# Shaping a nanobody interface on a BON domain protein

The nanobody studied here covers a patch of a bacterial BON domain-containing protein made up of a helical face, neighbouring strands and loops. Lysines and arginines share this surface with acidic and hydrophobic side chains.

Target sequence: MGAKGWEINNKVKGTLTKNWVDVPNLSISTVKDVVVIKGDLKFKGGKVSTDSDTAVIDVLKKIERELRQGTDIKMIKWELTQWEKRGGRWYKKKLKHESGS

Starting nanobody (VHH): QLQLQESGPGLVKPSETLSLTCTVSGGSVLRFFYLWGWIRQPPGKGLEWIGHIDHSGSTKYNPSLENRVTISVDTSKNQFSLKLSSVTAADTAVYYCARLDQYDKKIEHRGQGTLVTVSS

The two are predicted to dock like this:
């Protein structure tokens, strides 16, 4: 894995942090300009209203807009536990083993 | 510097297939986030979105045209193309290729356009 993969990972982590994402809860890896982001999407200190799907989706869109700038990323594969992107749109995932409230 | 250039025949007979190619330079059709689209402007009318394709080959078409439209990408030539089948005089327009923002679909960059006339 060359220095390009480390540069991309650092840029992705920095962009996530700038948008208040709790990065330690995520696994971020890069292979051949493809970035894979896995895990639980969480935000630091209540900076993003997680009760609002629209607010979370807007942050995800903003992250992608920022990552297109100044990076050689070919593809981002989002493997989040709570969210998926299909056909350019974000959806909240249905959890089959959702615990009771 | 990103540049988009349309190419193809300027005259197409009715019932035939309109075929255009967009050559991309200063950027890559494989880049995530962007959509590569076709737009047209019939004489005296506004712009009409035809469809777009993303880096993975996923397409979306204007519902009024979707049964006649194919958009494809040739990654080895850094090109994407439009085929519009069974054309009529109503398909006469200036055709543009464009790079679009994947979320708001705004045109970020557009070619100069090429006139295609459908005529006997």
């Amino acid at each position: 894995m060359g220095a390009k993969g480390w540069e991309i990972n650092n840029k992705v982590k920095g962009t996530l942090t700038k948008n208040w994402v709790d990065v330690p809860n995520l696994s971020i890896s890069t292979v051949k300009d493809v970035v894979v982001i896995k895990g639980d999407l969480k935000f630091k200190g209540g900076k993003v209203s997680t009760d609002s799907d629209t607010a979370v989706i807007d942050v995800l869109k903003k992250i992608e807009r920022e990552l297109r700038q100044g990076t050689d990323i070919k593809m981002i594969k989002w493997e989040l536990t709570q969210w998926e992107k299909r056909g350019g749109r974000w959806y909240k995932k249905k959890l089959k083993h959702e615990s009771g409230s | 510097q990103l540049q988009l250039q349309e190419s193809g025949p300027g005259l197409v007979k009715p019932s035939e297939t309109l075929s255009l190619t967009c050559t991309v330079s200063g950027g890559s059709v494989l880049r995530f986030f962007y959509l590569w689209g076709w737009i047209r402007q019939p004489p005296g009318k506004g712009l009409e979105w035809i469809g777009h394709i993303d880096h993975s080959g996923s397409t979306k078409y204007n519902p009024s045209l979707e049964n006649r439209v194919t958009i494809s990408v040739d990654t080895s030539k850094n090109q994407f193309s439009l085929k519009l089948s069974s054309v009529t005089a109503a398909d006469t327009a200036v055709y543009y290729c464009a790079r679009l923002d994947q979320y708001d679909k705004k045109i970020e960059h557009r070619g100069q356009g090429t006139l295609v006339t459908v005529s006997s």

All structures and outcomes are computed, so each verdict describes a predicted interface that no experiment has tested. Numbering is sequential along each chain and follows no antibody scheme.

At the start, the binder's CDR1 loop lies across the target's helix and the segment from Thr71 to Ile76. CDR3 meets the same helix and reaches target Lys85 and Trp90. Each variant is made from, and compared with, the best design so far, called the incumbent.

## 1. Leu30→Asp, Arg31→Asn and Tyr34→Phe

Together, the CDR1 mutations Leu30→Asp, Arg31→Asn and Tyr34→Phe are predicted to be beneficial. Leu30 merely rests against target Lys74, whereas Asp30 forms a salt bridge with it. Asn31 gives up arginine's hydrogen bonds to the target backbone at Arg68, Thr71 and Ile73, and only grazes Ile73 and Lys74. Phe34 lies against target Arg68 as the tyrosine does. Nearby, binder Phe32 trades target Leu67, Arg68 and Ile73 for Lys85, while binder Phe33 gains target Ile73 and Ile76.

The new charge pair may outweigh the lost hydrogen bonds, but this comparison cannot apportion the credit. The variant becomes the incumbent.

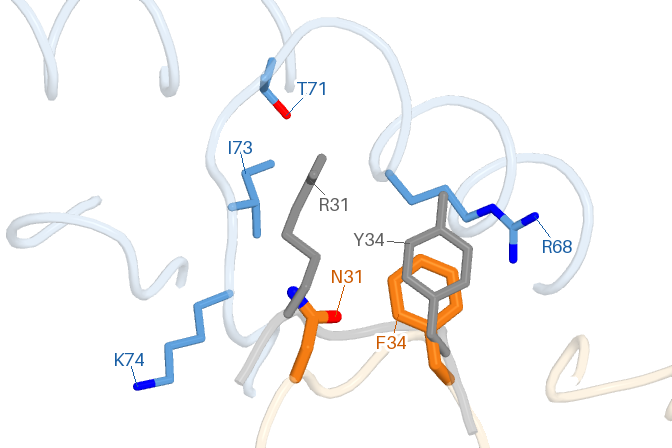
Arg31→Asn and Tyr34→Phe near target Arg68, Thr71, Ile73 and Lys74, with old side chains gray, new ones orange and target residues blue. Dashes in these pictures mark polar contacts in a single prediction; some don't hold up in repeat predictions, and the text doesn't count them.

## 2. Gln102→Ser, Tyr103→Phe and Lys106→Glu

In CDR3, combining Gln102→Ser, Tyr103→Phe and Lys106→Glu is predicted to be strongly deleterious. In the incumbent, Gln102 hydrogen-bonds to target Glu64 and Lys85, and Tyr103 to target Glu64 and Trp90, while Lys106 makes no consistent contact. Serine is shorter than glutamine and phenylalanine lacks a hydroxyl, so this polar network probably suffers. The variant cannot be placed reliably on the target, however, and no single mutation can be blamed. None is kept.

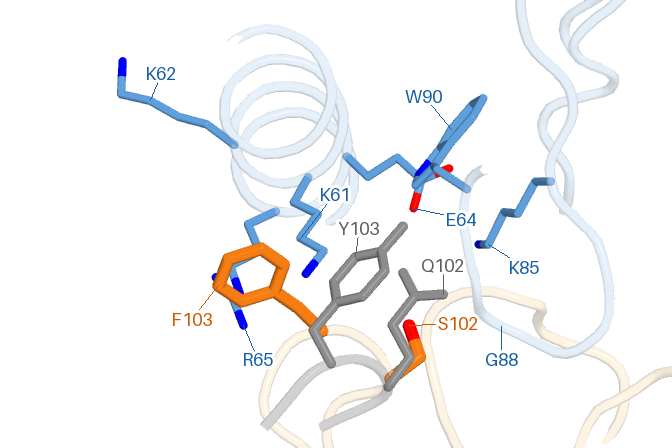
Tyr103→Phe and Gln102→Ser, overlaid on the earlier design's pose, near target Lys61, Glu64, Lys85 and Trp90.

## 3. Asp30→Gln

Asp30→Gln in CDR1 is predicted to be deleterious. A neutral amide cannot reproduce aspartate's salt bridge to target Lys74. Although the variant's binding geometry is uncertain, the result suggests that negative charge is useful here. Asp30 stays.

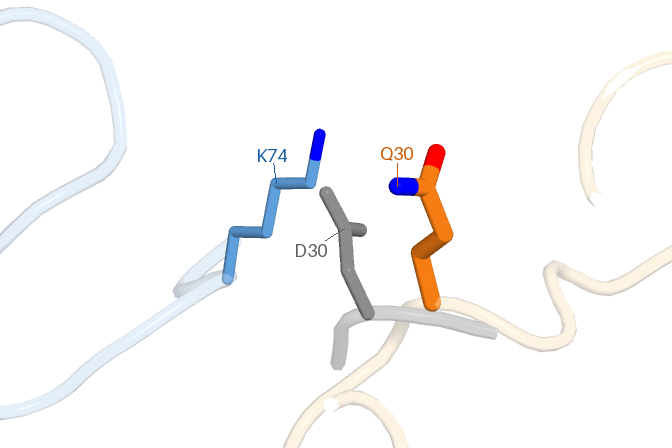
Asp30→Gln beside target Lys74.

## 4. Phe32→Leu

A strongly deleterious effect is predicted for Phe32→Leu in CDR1. The incumbent's ring touches target Glu64, Met75, Ile76 and Lys85, and its backbone hydrogen-bonds to that of Lys74. No dependable complex emerges with leucine, which may lose some of the ring's packing while offering nothing in exchange. The incumbent stands.

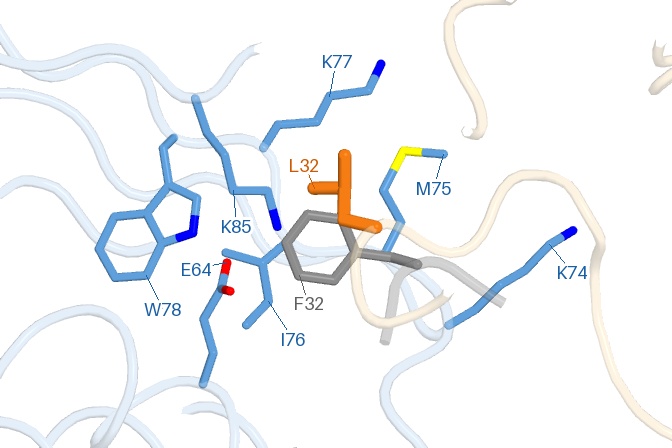
Phe32→Leu among target Glu64, Lys74, Met75, Ile76 and Lys85.

## 5. Phe32→Glu

At the same position, Phe32→Glu is predicted to be beneficial. Glu32 preserves the backbone hydrogen bond with target Lys74 and the contact with Met75. It adds a hydrogen bond to the backbone of target Ile76 and a salt bridge with Lys85. Binder Phe33 also gains a backbone hydrogen bond to target Arg68 and contact with Met75.

These gains apparently outweigh the repulsion expected from target Glu64 close by. Read alongside the leucine result, this suggests that the ring is dispensable when its replacement supplies well-placed polar interactions. This variant is the new incumbent.

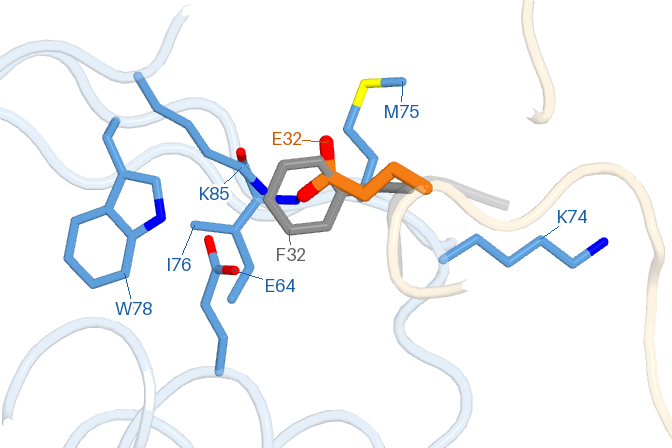
Phe32→Glu among target Glu64, Lys74, Met75, Ile76 and Lys85.

## 6. Glu108→Tyr

The CDR3 mutation Glu108→Tyr is predicted to be highly deleterious. Glu108 forms a salt bridge with Arg68 on the target's helix, whereas Tyr108 finds no lasting partner. An aromatic ring can in principle stack on arginine, but here the charge pair seems to be lost without compensation. Glu108 is retained.

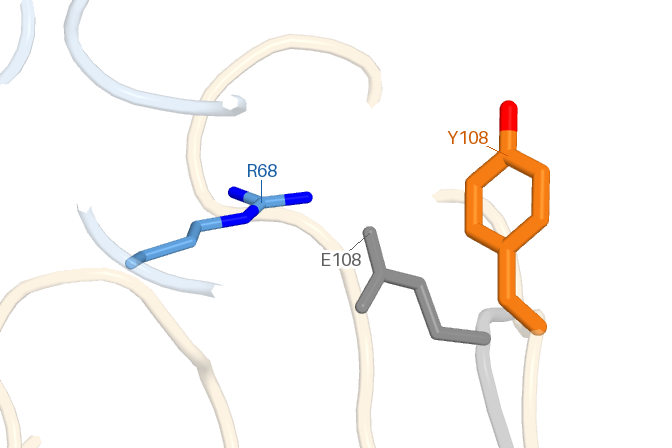
Glu108→Tyr beside target Arg68.

## 7. Tyr103→His

For Tyr103→His in CDR3, the prediction is strongly deleterious. The incumbent's tyrosine nestles against target Lys61, Lys85, Gly88 and Trp90, and hydrogen-bonds to Glu64 and Trp90. Histidine is also aromatic and polar, but its smaller ring probably cannot span the same partners. The variant has no well-defined placement and is set aside.

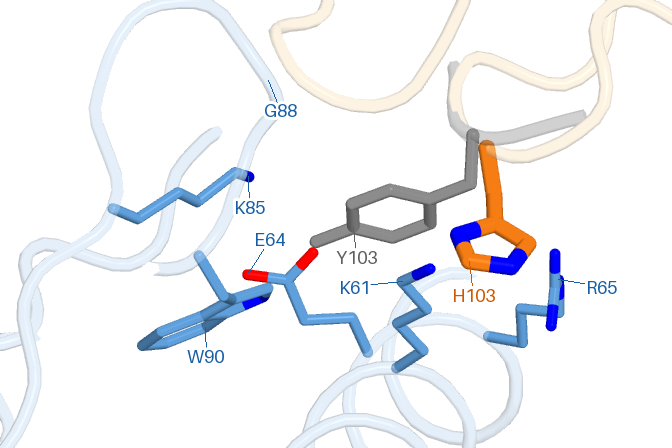
Tyr103→His, overlaid on the earlier design's pose, near target Lys61, Glu64, Lys85, Gly88 and Trp90.

## 8. Phe33→Leu

Back in CDR1, Phe33→Leu is predicted to be severely deleterious. Phe33 sits between the target's helix, at Glu64 and Arg68, and its stretch from Ile73 to Ile76. Leucine keeps the hydrophobic character but lacks the broad, flat face that may be needed to fill this space. Its own contacts remain uncertain, and Phe33 stays.

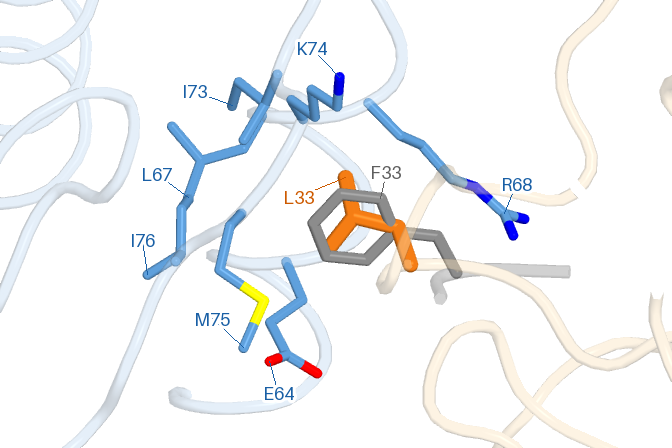
Phe33→Leu with target Glu64, Leu67, Arg68 and Ile73 through Ile76.

## 9. Phe33→Asn

Phe33→Asn is also predicted to be strongly deleterious. A small amide is a poor substitute for a ring beside target Ile73 and Ile76, and burying it would carry a desolvation cost. This remains an inference, because the modelled complex is unreliable. The incumbent is unchanged.

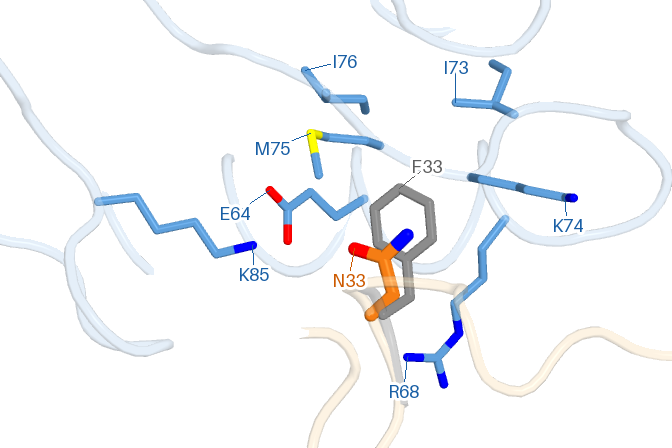
Phe33→Asn, overlaid on the earlier design's pose, near target Glu64, Arg68, Ile73 and Ile76.

## 10. Phe33→Tyr

With Phe33→Tyr, the predicted effect is again strongly deleterious. Tyrosine keeps the ring and adds only a hydroxyl, which may find neither room nor a partner near the target's isoleucines. No trustworthy geometry is available to confirm this. Taken together, the substitutions suggest that position 33 needs both the shape and the nonpolar tip of phenylalanine, which is retained.

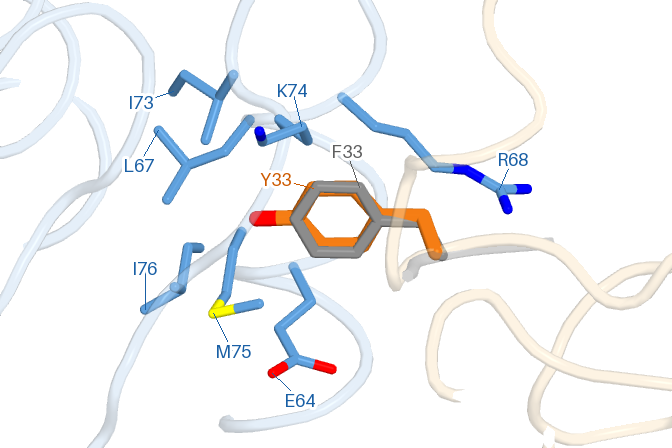
Phe33→Tyr with target Glu64, Leu67, Arg68 and Ile73 through Ile76.

## 11. Phe34→Leu

One residue along CDR1, Phe34→Leu is predicted to be highly deleterious. Both Phe34 and the original tyrosine lie against target Arg68. An aromatic face suits arginine's flat, charged guanidinium group in a way that leucine's branched chain does not. This may explain the loss, although the variant's arrangement on the target is unresolved. Phe34 stays.

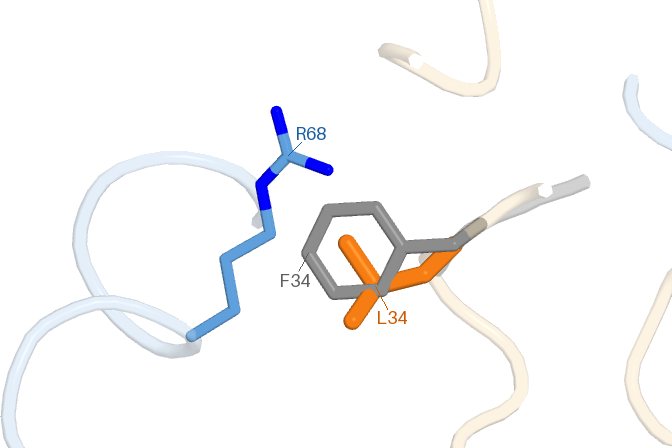
Phe34→Leu beside target Arg68.

## 12. Tyr103→Phe

Made alone, Tyr103→Phe is predicted to be strongly deleterious. Removing the hydroxyl presumably breaks the hydrogen bonds to target Glu64 and Trp90, though the new contacts cannot be assigned with confidence. This mutation could be enough to explain variant 2, without showing that the other changes there are harmless. The incumbent keeps Tyr103.

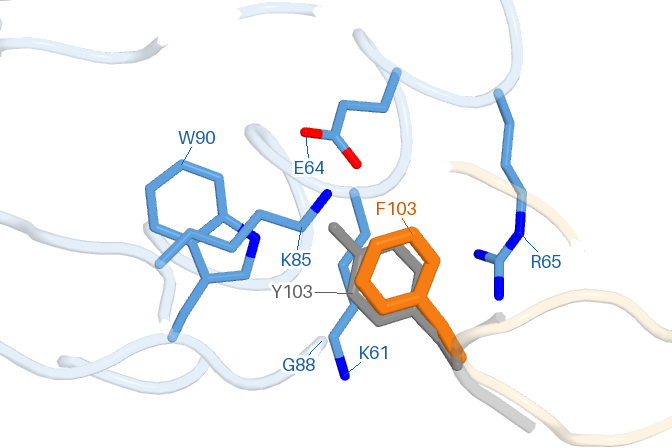
Tyr103→Phe, overlaid on the earlier design's pose, near target Lys61, Glu64, Lys85, Gly88 and Trp90.

## 13. Glu108→Trp

A severely deleterious outcome is predicted for Glu108→Trp. Like tyrosine, tryptophan cannot form the salt bridge with target Arg68, and this variant settles into no convincing complex. Both results suggest that bulk cannot replace charge at this position. The mutation is dropped.

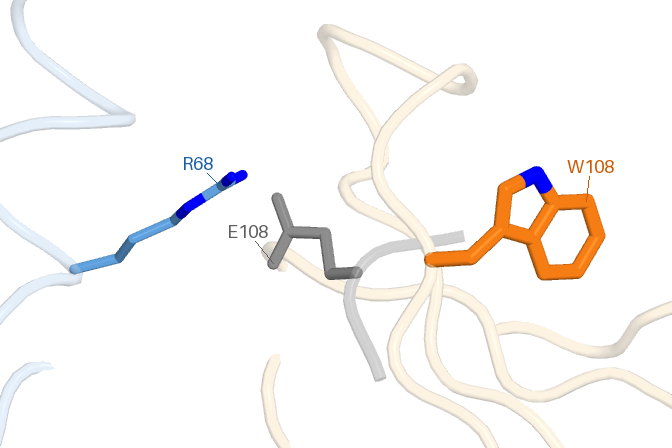
Glu108→Trp, overlaid on the earlier design's pose, beside target Arg68.

## 14. Asn31→Arg

Asn31→Arg, which restores the starting CDR1 residue, is predicted to be beneficial. Where asparagine only brushes target Ile73 and Lys74, the longer arginine hydrogen-bonds to the target backbone at Arg68, Thr71 and Ile73. Backbone carbonyls can thus accommodate a positive side chain even on a basic surface. The salt bridge from binder Asp30 to target Lys74, not evident in variant 5, reappears, while binder Phe33 loses contact with target Glu64.

This variant becomes the incumbent. It also suggests that variant 1 improves in spite of its asparagine: a favorable group of mutations can conceal an unfavorable member.

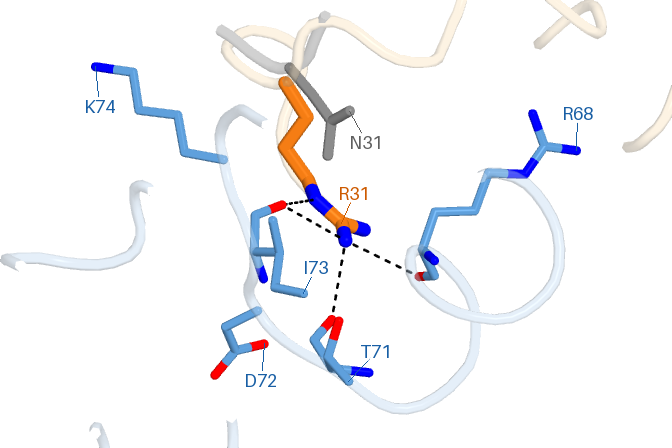
Asn31→Arg with target Arg68 and Thr71 through Lys74.

## 15. Phe34→Gln, Asp101→Glu and Gln102→His

The combination of Phe34→Gln in CDR1 with Asp101→Glu and Gln102→His in CDR3 is predicted to be strongly deleterious. Gln34 removes the ring beside target Arg68. Glu101 keeps its charge but lengthens a side chain that bridges to target Arg65 and Arg68, and His102 may miss glutamine's hydrogen bonds to target Glu64 and Lys85. The placement is uncertain and the effects cannot be separated. The incumbent stands.

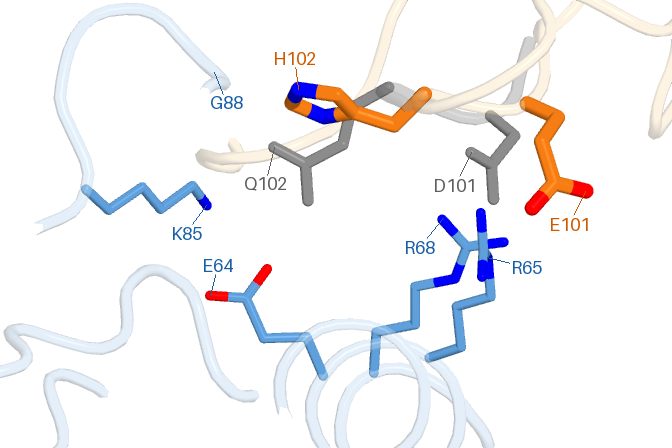
Gln102→His and Asp101→Glu, overlaid on the earlier design's pose, near target Glu64, Arg65, Arg68 and Lys85.

## 16. Asp104→Tyr

In CDR3, Asp104→Tyr is predicted to be deleterious. Aspartate's salt bridge with target Arg65 gives way to a glancing contact. Binder Tyr103 also loses its packing against target Lys85, although binder Phe33 regains target Glu64. The lost charge pair is the likeliest cause, and Asp104 is kept.

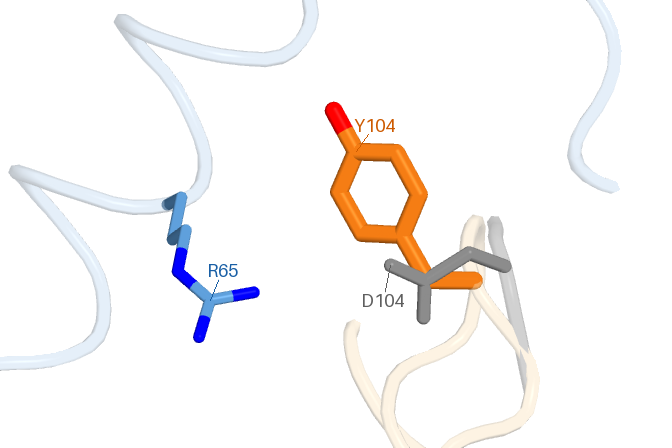
Asp104→Tyr beside target Arg65.

## The resulting design

Variant 14 is the best overall. It differs from the start by Leu30→Asp, Phe32→Glu and Tyr34→Phe. Its predicted interface ranks far above the starting one and is modelled with moderate confidence.

Final nanobody: QLQLQESGPGLVKPSETLSLTCTVSGGSVDREFFLWGWIRQPPGKGLEWIGHIDHSGSTKYNPSLENRVTISVDTSKNQFSLKLSSVTAADTAVYYCARLDQYDKKIEHRGQGTLVTVSS

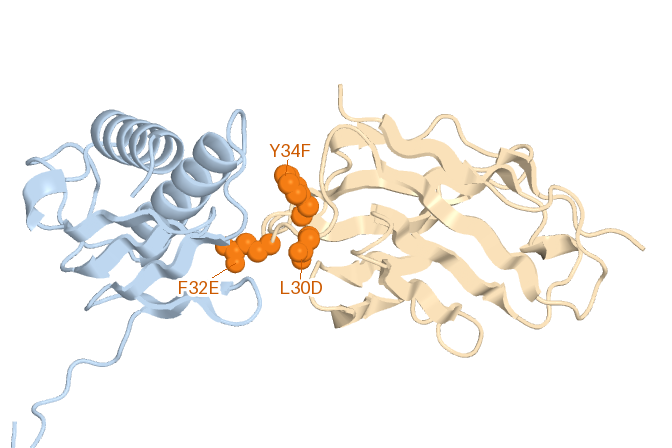
The whole final complex, with the target pale blue, the binder pale orange and side chains that differ from the start as orange spheres.

## What this target wants from a binder

The predictions favor acidic side chains facing the target's basic ones. Binder Asp30 pairs with target Lys74, Glu32 with target Lys85, Asp104 with target Arg65, and Glu108 with target Arg68. Position 31 favors arginine, which reaches the target's backbone. Binder Asp101 and Gln102 extend the polar network, though neither is varied alone.

Among the binder's aromatic positions, 33 favors phenylalanine against target Ile73 and Ile76, and 34 favors a ring against target Arg68, with no isolated comparison of phenylalanine and tyrosine. Position 103 favors tyrosine, apparently for both its ring and its hydroxyl.

The predictions argue against trading salt bridges for neutral or bulky side chains, and against shrinking the CDR1 rings to leucine. Even a seemingly conservative change needs care, since adding a hydroxyl at position 33 and removing one at position 103 are both predicted to be strongly deleterious.